The target is a phage integrase N-terminal SAM-like domain-containing protein from Bacillales.

Target sequence: MYGRKHGVFSIQLEEVNISTKKKSFEKSGTPIPQALEIVYQQMRIAGNRIRTIESYDYIINQFLKFNKLEFVEGITVESMYSYLDFINVSHQTKLIRLKSIKAVLCKFHNNG

Starting binder: DKKEKIKKAVKLVLKLAKKYGISSTEATLSALIKVLTIIEESDDDISDEELEKAAKAAVKKAAKAAKKKQ

The two are predicted to dock like this:
Amino acid sequence: MYGRKHGVFSIQLEEVNISTKKKSFEKSGTPIPQALEIVYQQMRIAGNRIRTIESYDYIINQFLKFNKLEFVEGITVESMYSYLDFINVSHQTKLIRLKSIKAVLCKFHNNG
Amino acid sequence: DKKEKIKKAVKLVLKLAKKYGISSTEATLSALIKVLTIIEESDDDISDEELEKAAKAAVKKAAKAAKKKQ
């Protein structure tokens, strides 16, 4: 018999358990984590430095978390603008981040 | 501040992308990046006419590239 902390049930199984969504059926598009893994592998093969890949990973994940995006097809120009409007950085930095995210999107498009 | 010109650029590029039949987010963002780069290179003094001309040129290029299947 294990302890009785089971009653907390505070771990919302419906949303906390990432693996509960293992039912393999269409989910309105290409899952972003899978698409990103392919892109990062392509960047490594192309000779990109680890620091470059990490920079892209940082930028793209901030963008995705801000917009709560799960699928490649959910990425829109408006979601991009909302992200750029939210971050408090110079216009030059916004351009660098936009170019980085677009480069990843280009690879998504080429891979899909 | 450049925020208003950036807002105008985003709306203009989106409107033109629909007019020229671009459904690709990647292509539309490519056009937007070109327009925003011009705004950055300008001394905050780009006219609405120059902005519209740049947006039309960028969107036409993006539409051509999207149809060519890059």
């Amino acid at each position: 018999m294990y302890g009785r902390k089971h009653g907390v049930f505070s771990i919302q199984l419906e949303e906390v358990n990432i693996s509960t969504k293992k039912k393999s059926f269409e989910k309105s598009g290409t899952p972003i984590p899978q698409a990103l893994e392919i892109v990062y592998q392509q960047m490594r093969i192309a000779g990109n430095r680890i620091r470059t890949i990490e920079s892209y990973d940082y930028i793209i994940n901030q963008f995705l978390k801000f917009n709560k995006l799960e699928f490649v097809e959910g990425i829109t120009v408006e979601s991009m603008y909302s992200y750029l409007d939210f971050i408090n950085v110079s216009h030059q930095t916004k351009l660098i981040r936009l170019k980085s995210i677009k480069a990843v999107l280009c690879k998504f498009h080429n891979n899909g | 501040d450049k925020k208003e010109k950036i807002k105008k650029a985003v709306k203009l590029v989106l409107k033109l992308a629909k007019k020229y039949g671009i459904s690709s987010t990647e292509a539309t963002l490519s056009a937007l990046i070109k327009v925003l780069t011009i705004i950055e290179e300008s001394d905050d003094d780009i006219s609405d006419e120059e902005l519209e001309k740049a947006a039309k040129a960028a969107v036409k290029k993006a539409a051509k590239a999207a149809k060519k299947k890059q």

All structures, and all judgments of whether a mutation strengthens, weakens or preserves binding, are computed rather than measured.

Following I33Q and L36K, the target is predicted to be bound far more weakly than by the starting design, which is retained. In the binder's second helix, Ile33 originally lies against target Leu98, Lys99 and Lys102, while Leu36 meets target Leu95 and forms a backbone hydrogen bond to His91. The variant cannot be placed reliably on the target, plausibly because polar side chains are poor partners for these leucines.

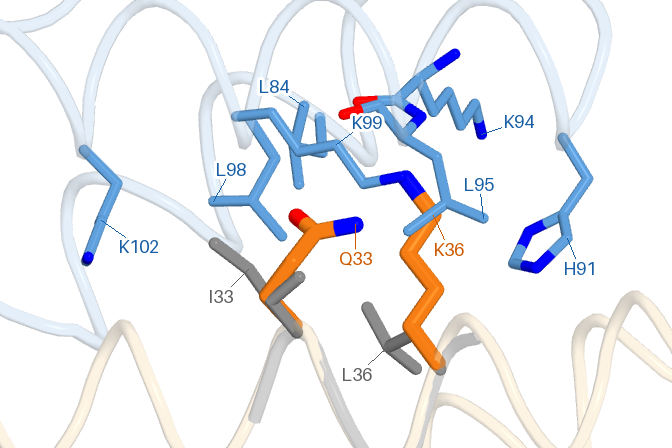
I33Q and L36K overlaid on the earlier pose, with old side chains gray, new ones orange, and target residues including Leu95, Leu98 and Lys102 blue. The close-ups each come from a single predicted structure, whose polar contacts are dashed; the text counts only contacts that most of the models share.

With L36F, the modelled binder holds the target more firmly, and the mutation is carried forward. Position 36 exchanges its contacts with target His91 and Leu95 for one with Leu98, and binder Thr25 gains contact with target Leu105. The larger aromatic ring probably fills this nonpolar site better.

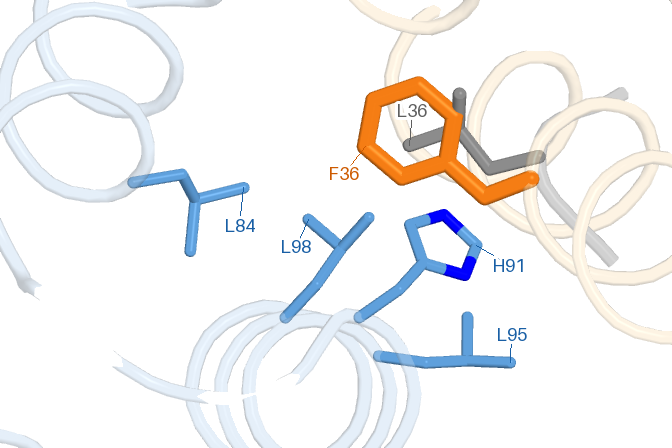
L36F beside target Leu84, His91, Leu95 and Leu98.

The model suggests that S30N, I33E, F36I and I39M leave affinity far lower than before. These second-helix mutations yield no dependable complex and are discarded. Binder Ser30 and Ile39 only graze the target, whereas Ile33 and Phe36 both cover target Leu98. A charge beside that leucine and loss of the ring are likely costs, although their effects cannot be separated.

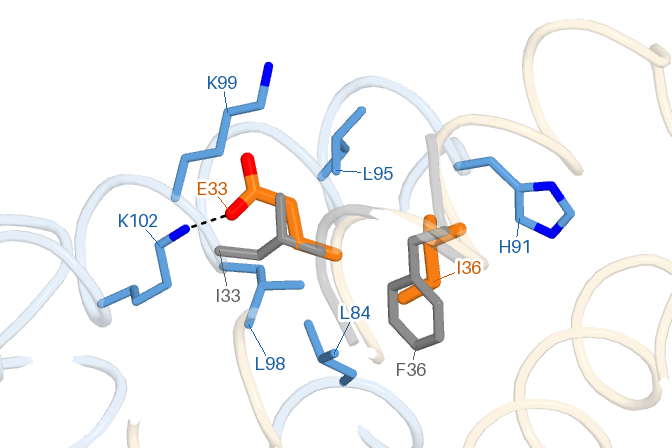
I33E and F36I with target Leu95, Leu98, Lys99 and Lys102.

Against the best design so far, S30P with F36Q is predicted to bind much more weakly. Its position on the target is uncertain, and it is dropped. Glutamine puts a polar amide where the binder's ring meets target Leu98, and proline may distort the second helix near target Lys102. Either could account for the loss.

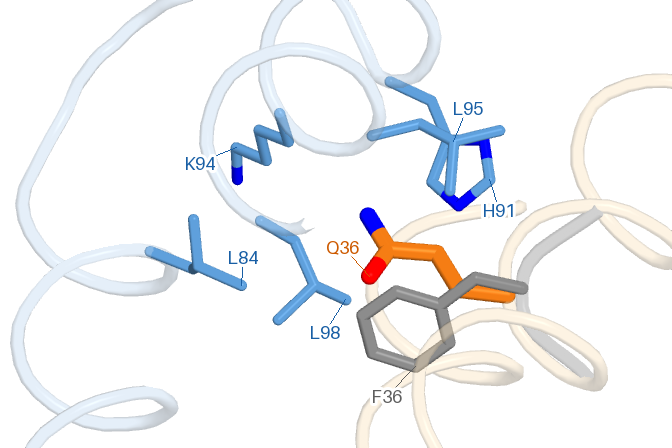
F36Q overlaid on the earlier pose, near target Lys94, Leu95 and Leu98.

With K3L, L29S, F36W and I39G, the binder's predicted hold loosens sharply, and none of the mutations is kept. No clear binding geometry emerges. Binder Lys3, in the first helix, and Ile39 are peripheral, but Leu29 rests on target Val77 and Met80, which serine would cover poorly. Tryptophan may also crowd the site at target Leu98, and glycine tends to destabilize helices.

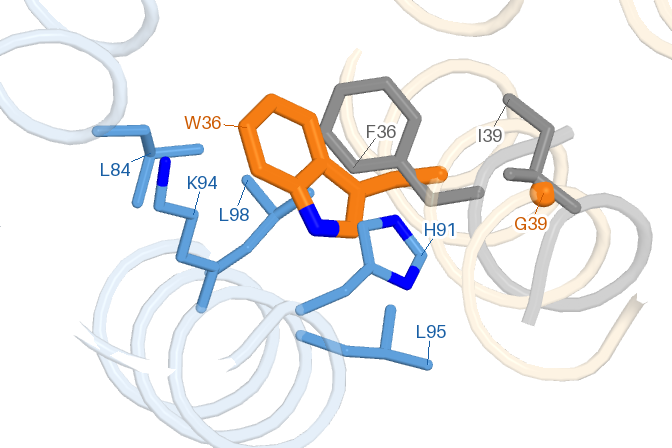
F36W and I39G superposed on the earlier pose, with target His91, Leu95 and Leu98.

Following K3R and L14A, both in the first helix, the target is expected to be bound less well than by the best design so far, which stands. Position 3 remains marginal, shifting from target Asp85 and Lys94 toward Asn88. Binder Ala14 contacts target Tyr81 instead of Val77. Target Val77 also loses binder Leu29 while gaining Thr25, so poorer hydrophobic coverage may explain the decline.

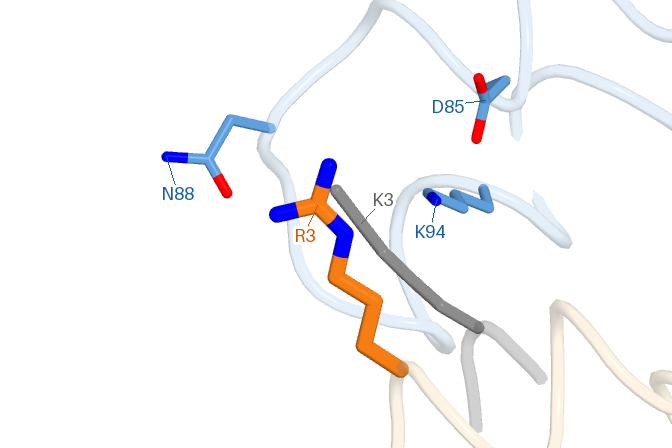
K3R with target Asp85, Asn88 and Lys94.

With I6A and L32K, the binder is computed to hold the target far less firmly, and both are rejected. Beforehand, binder Ile6 leans on target His91, and Leu32 in the second helix skims target Val77. The variant has no trustworthy placement. A lysine charge near nonpolar surface is a plausible cause, but it is not tested alone.

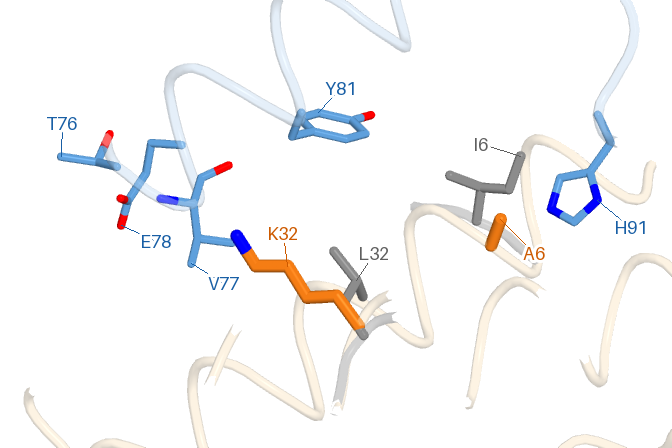
I6A and L32K overlaid on the earlier pose, near target Val77, Tyr81 and His91.

The model suggests that V10D, S30L, I33L and F36L leave affinity much lower, so the set is not adopted. The binding mode is unresolved. Aspartate introduces a charge where Val10, in the binder's first helix, meets target Tyr81. The leucines at binder positions 33 and 36 preserve hydrophobicity but may fit less well around target Leu98.

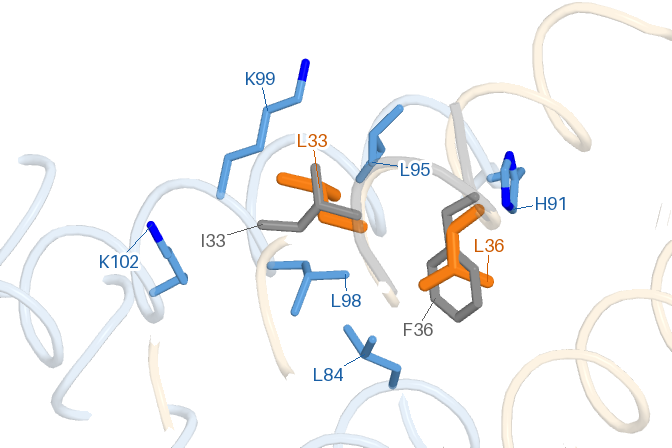
I33L and F36L superposed on the earlier pose, with target Leu95, Leu98 and Lys102.

Compared with the best design so far, the variant carrying I6K, L14F, E26A and S30N is far weaker in predicted binding and is set aside. It alters side chains in both helices that contact target His91, Val77, Cys106 and, marginally, Lys102, respectively. Without a reliable structure, the contacts do not identify the cause.

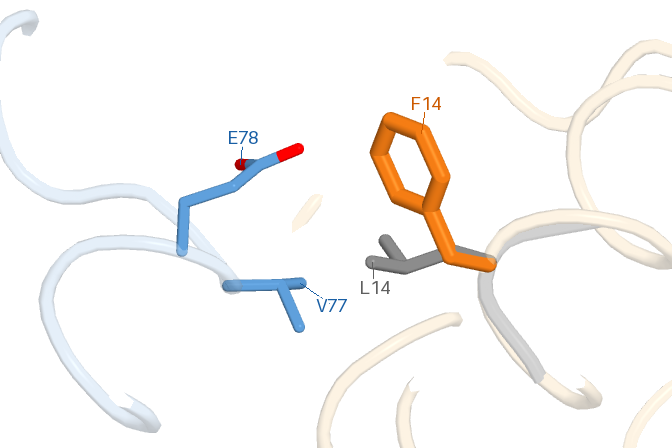
L14F overlaid on the earlier pose, beside target Val77 and Glu78.

With E26L, the modelled hold on the target loosens, leaving L36F as the only retained mutation. Near the start of the binder's second helix, Glu26 contacts target Cys106, and leucine additionally reaches Leu105 and His109. However, binder Thr25 loses its contact with target Leu105. That loss, or removal of an acid near target Lys102, may outweigh the added packing.

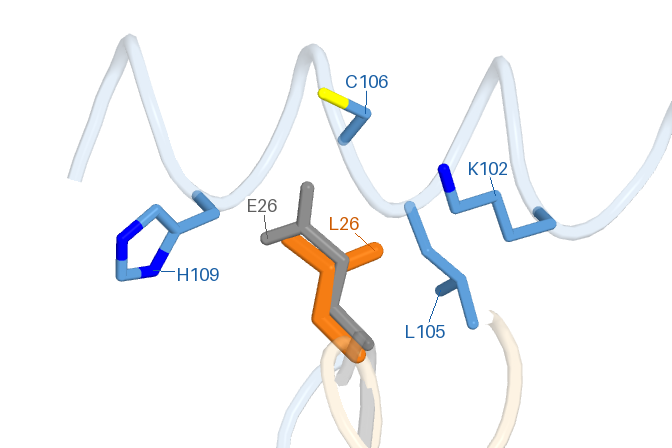
E26L with target Lys102, Leu105, Cys106 and His109.

Following L14R, T25L, S30D and E40S, the target is predicted to be bound more tightly, and this variant becomes the best design so far. Binder Arg14 trades target Val77 for contact with Tyr81 and a salt bridge to Glu78. Whereas binder Thr25 meets target Thr76 and Leu105, leucine lies among the nonpolar Ile75, Val77 and Leu105. Binder Asp30 turns a glancing approach to target Lys102 into a salt bridge, while Ser40 largely withdraws from target Gln92.

Elsewhere, binder Lys3 gains a hydrogen bond to target Asn88, binder Thr28 and Phe36 pick up target Tyr81 and Leu95, respectively, and binder Leu29 loses target Val77. Better charge pairing and hydrophobic fit may both contribute, but no mutation can be credited individually.

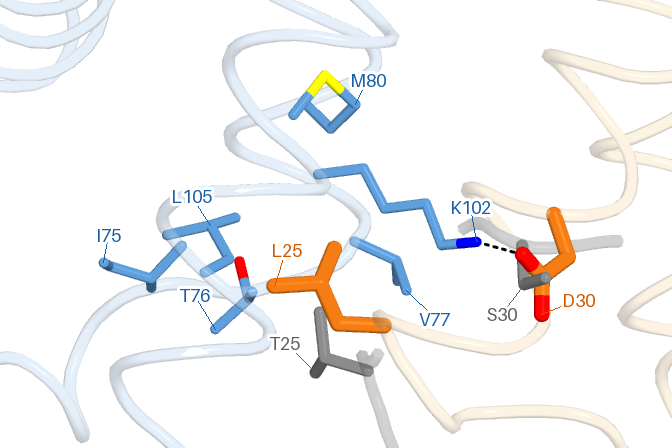
T25L and S30D with target Ile75, Val77, Lys102 and Leu105.

With E26L on this new background, the binder holds the target more firmly in the prediction, and the mutation is kept. Leucine again extends the contact from target Cys106 to Leu105 and His109, this time with no loss at binder position 25. Binder Asp30 now pairs with target Lys102, which may make the acid at position 26 dispensable. The value of this mutation evidently depends on the surrounding sequence.

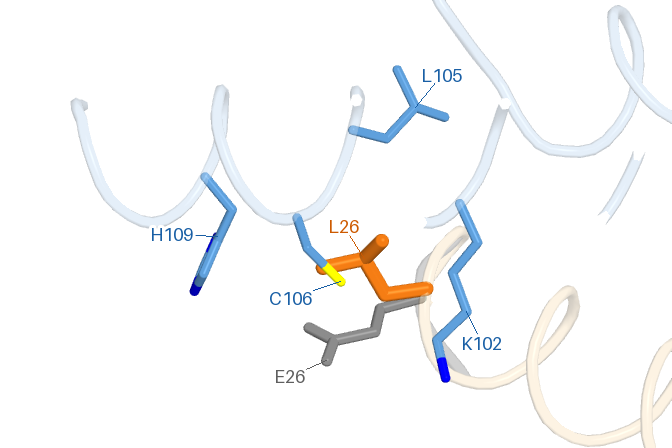
E26L among target Lys102, Leu105, Cys106 and His109.

The model suggests that K3D and L25I raise affinity further, and both are carried forward. Binder Lys3 only brushes target Asn88 and Val89, whereas aspartate hydrogen-bonds to the backbone and side chain of target His91. Binder Ile25 keeps target Thr76, Val77 and Leu105 but releases Ile75. Binder Leu32 gains target Leu98, and binder Val10 loses target Tyr81. The hydrogen bonds may anchor the first helix, although K3D is not tested separately.

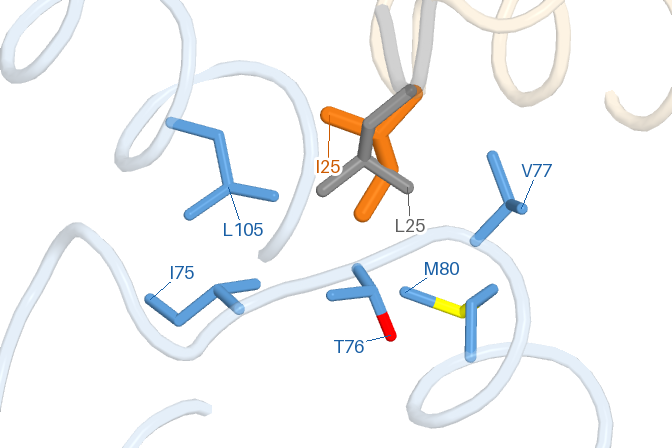
L25I with target Ile75, Thr76, Val77, Met80 and Leu105.

Against the best design so far, T28I is about equivalent in predicted binding and is not adopted. Thr28, in the binder's second helix, already rests against target Tyr81. Isoleucine also reaches target Val77, without evident benefit.

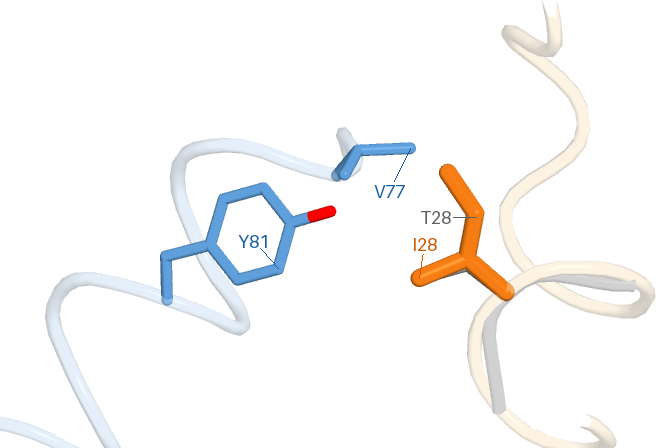
T28I beside target Val77 and Tyr81.

With T28V, the computed hold is essentially unchanged, and binder Thr28 stays. Valine replaces the hydroxyl with a methyl group and likewise adds target Val77 to the Tyr81 contact. The position appears to accept these β-branched side chains about equally, whether polar or not.

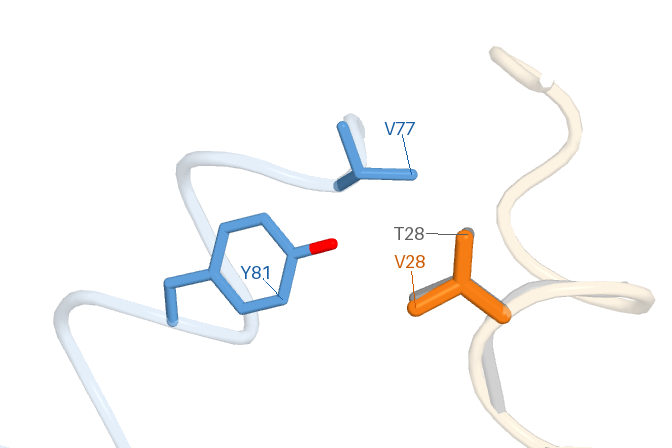
T28V beside target Val77 and Tyr81, with the old binder overlaid on the new pose.

Following I6A and A27F, the target is expected to be bound better than by the best design so far, and both are retained. Binder Ala6 still contacts target His91, and position 27 in the second helix makes no consistent target contact before or after. Binder Asp3 gains target Ser90, while binder Arg14 loses its salt bridge to target Glu78. These contacts do not clearly explain the gain. Tolerance of Ala6 here points toward L32K as the earlier liability, though the background differs.

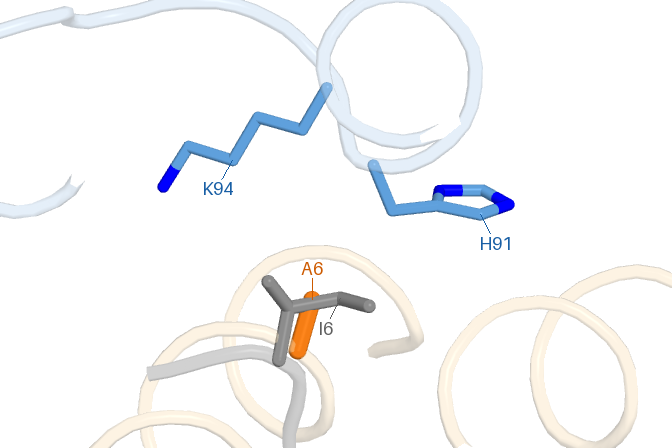
I6A with target His91 and Lys94.

This variant is the best design overall, combining K3D, I6A, L14R, T25I, E26L, A27F, S30D, L36F and E40S. It is predicted to bind far better than the starting design, with a confidently modelled interface.

Final binder: DKDEKAKKAVKLVRKLAKKYGISSILFTLDALIKVFTIISESDDDISDEELEKAAKAAVKKAAKAAKKKQ

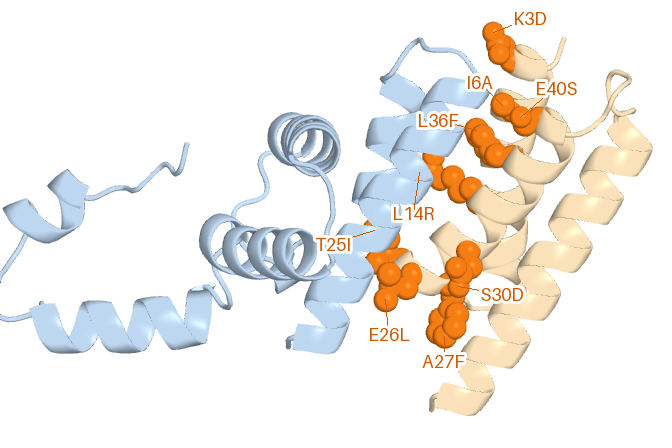
The final complex, with the target pale blue, the binder pale orange and side chains that differ from the start as orange spheres.

For this target, the predictions favor a hydrophobic face along the binder's second helix. At one end, aliphatic Ile25, Leu26 and Leu29 cover the target surface formed by Val77, Met80, Leu105, Cys106 and His109. Further along, binder Leu32, Ile33 and Phe36 converge on target Leu98, with phenylalanine preferred to leucine at position 36. Around this core, the favored design supplies polar partners: Asp30 for target Lys102, Asp3 for target His91, and Arg14, which lies against target Tyr81 and pairs with Asp85 in the final complex. Small nonpolar residues serve at binder positions 6 and 10, facing target His91 and Leu84, and binder position 28 accepts threonine, valine or isoleucine.

The predictions disfavor variants with polar or charged residues at binder positions 10, 29, 32, 33 or 36, or with proline or glycine within the second helix, although all such evidence comes from combined mutations. Extra nonpolar contact does not by itself ensure a predicted gain: Leu26 is favored only after the set of mutations that includes T25L and S30D.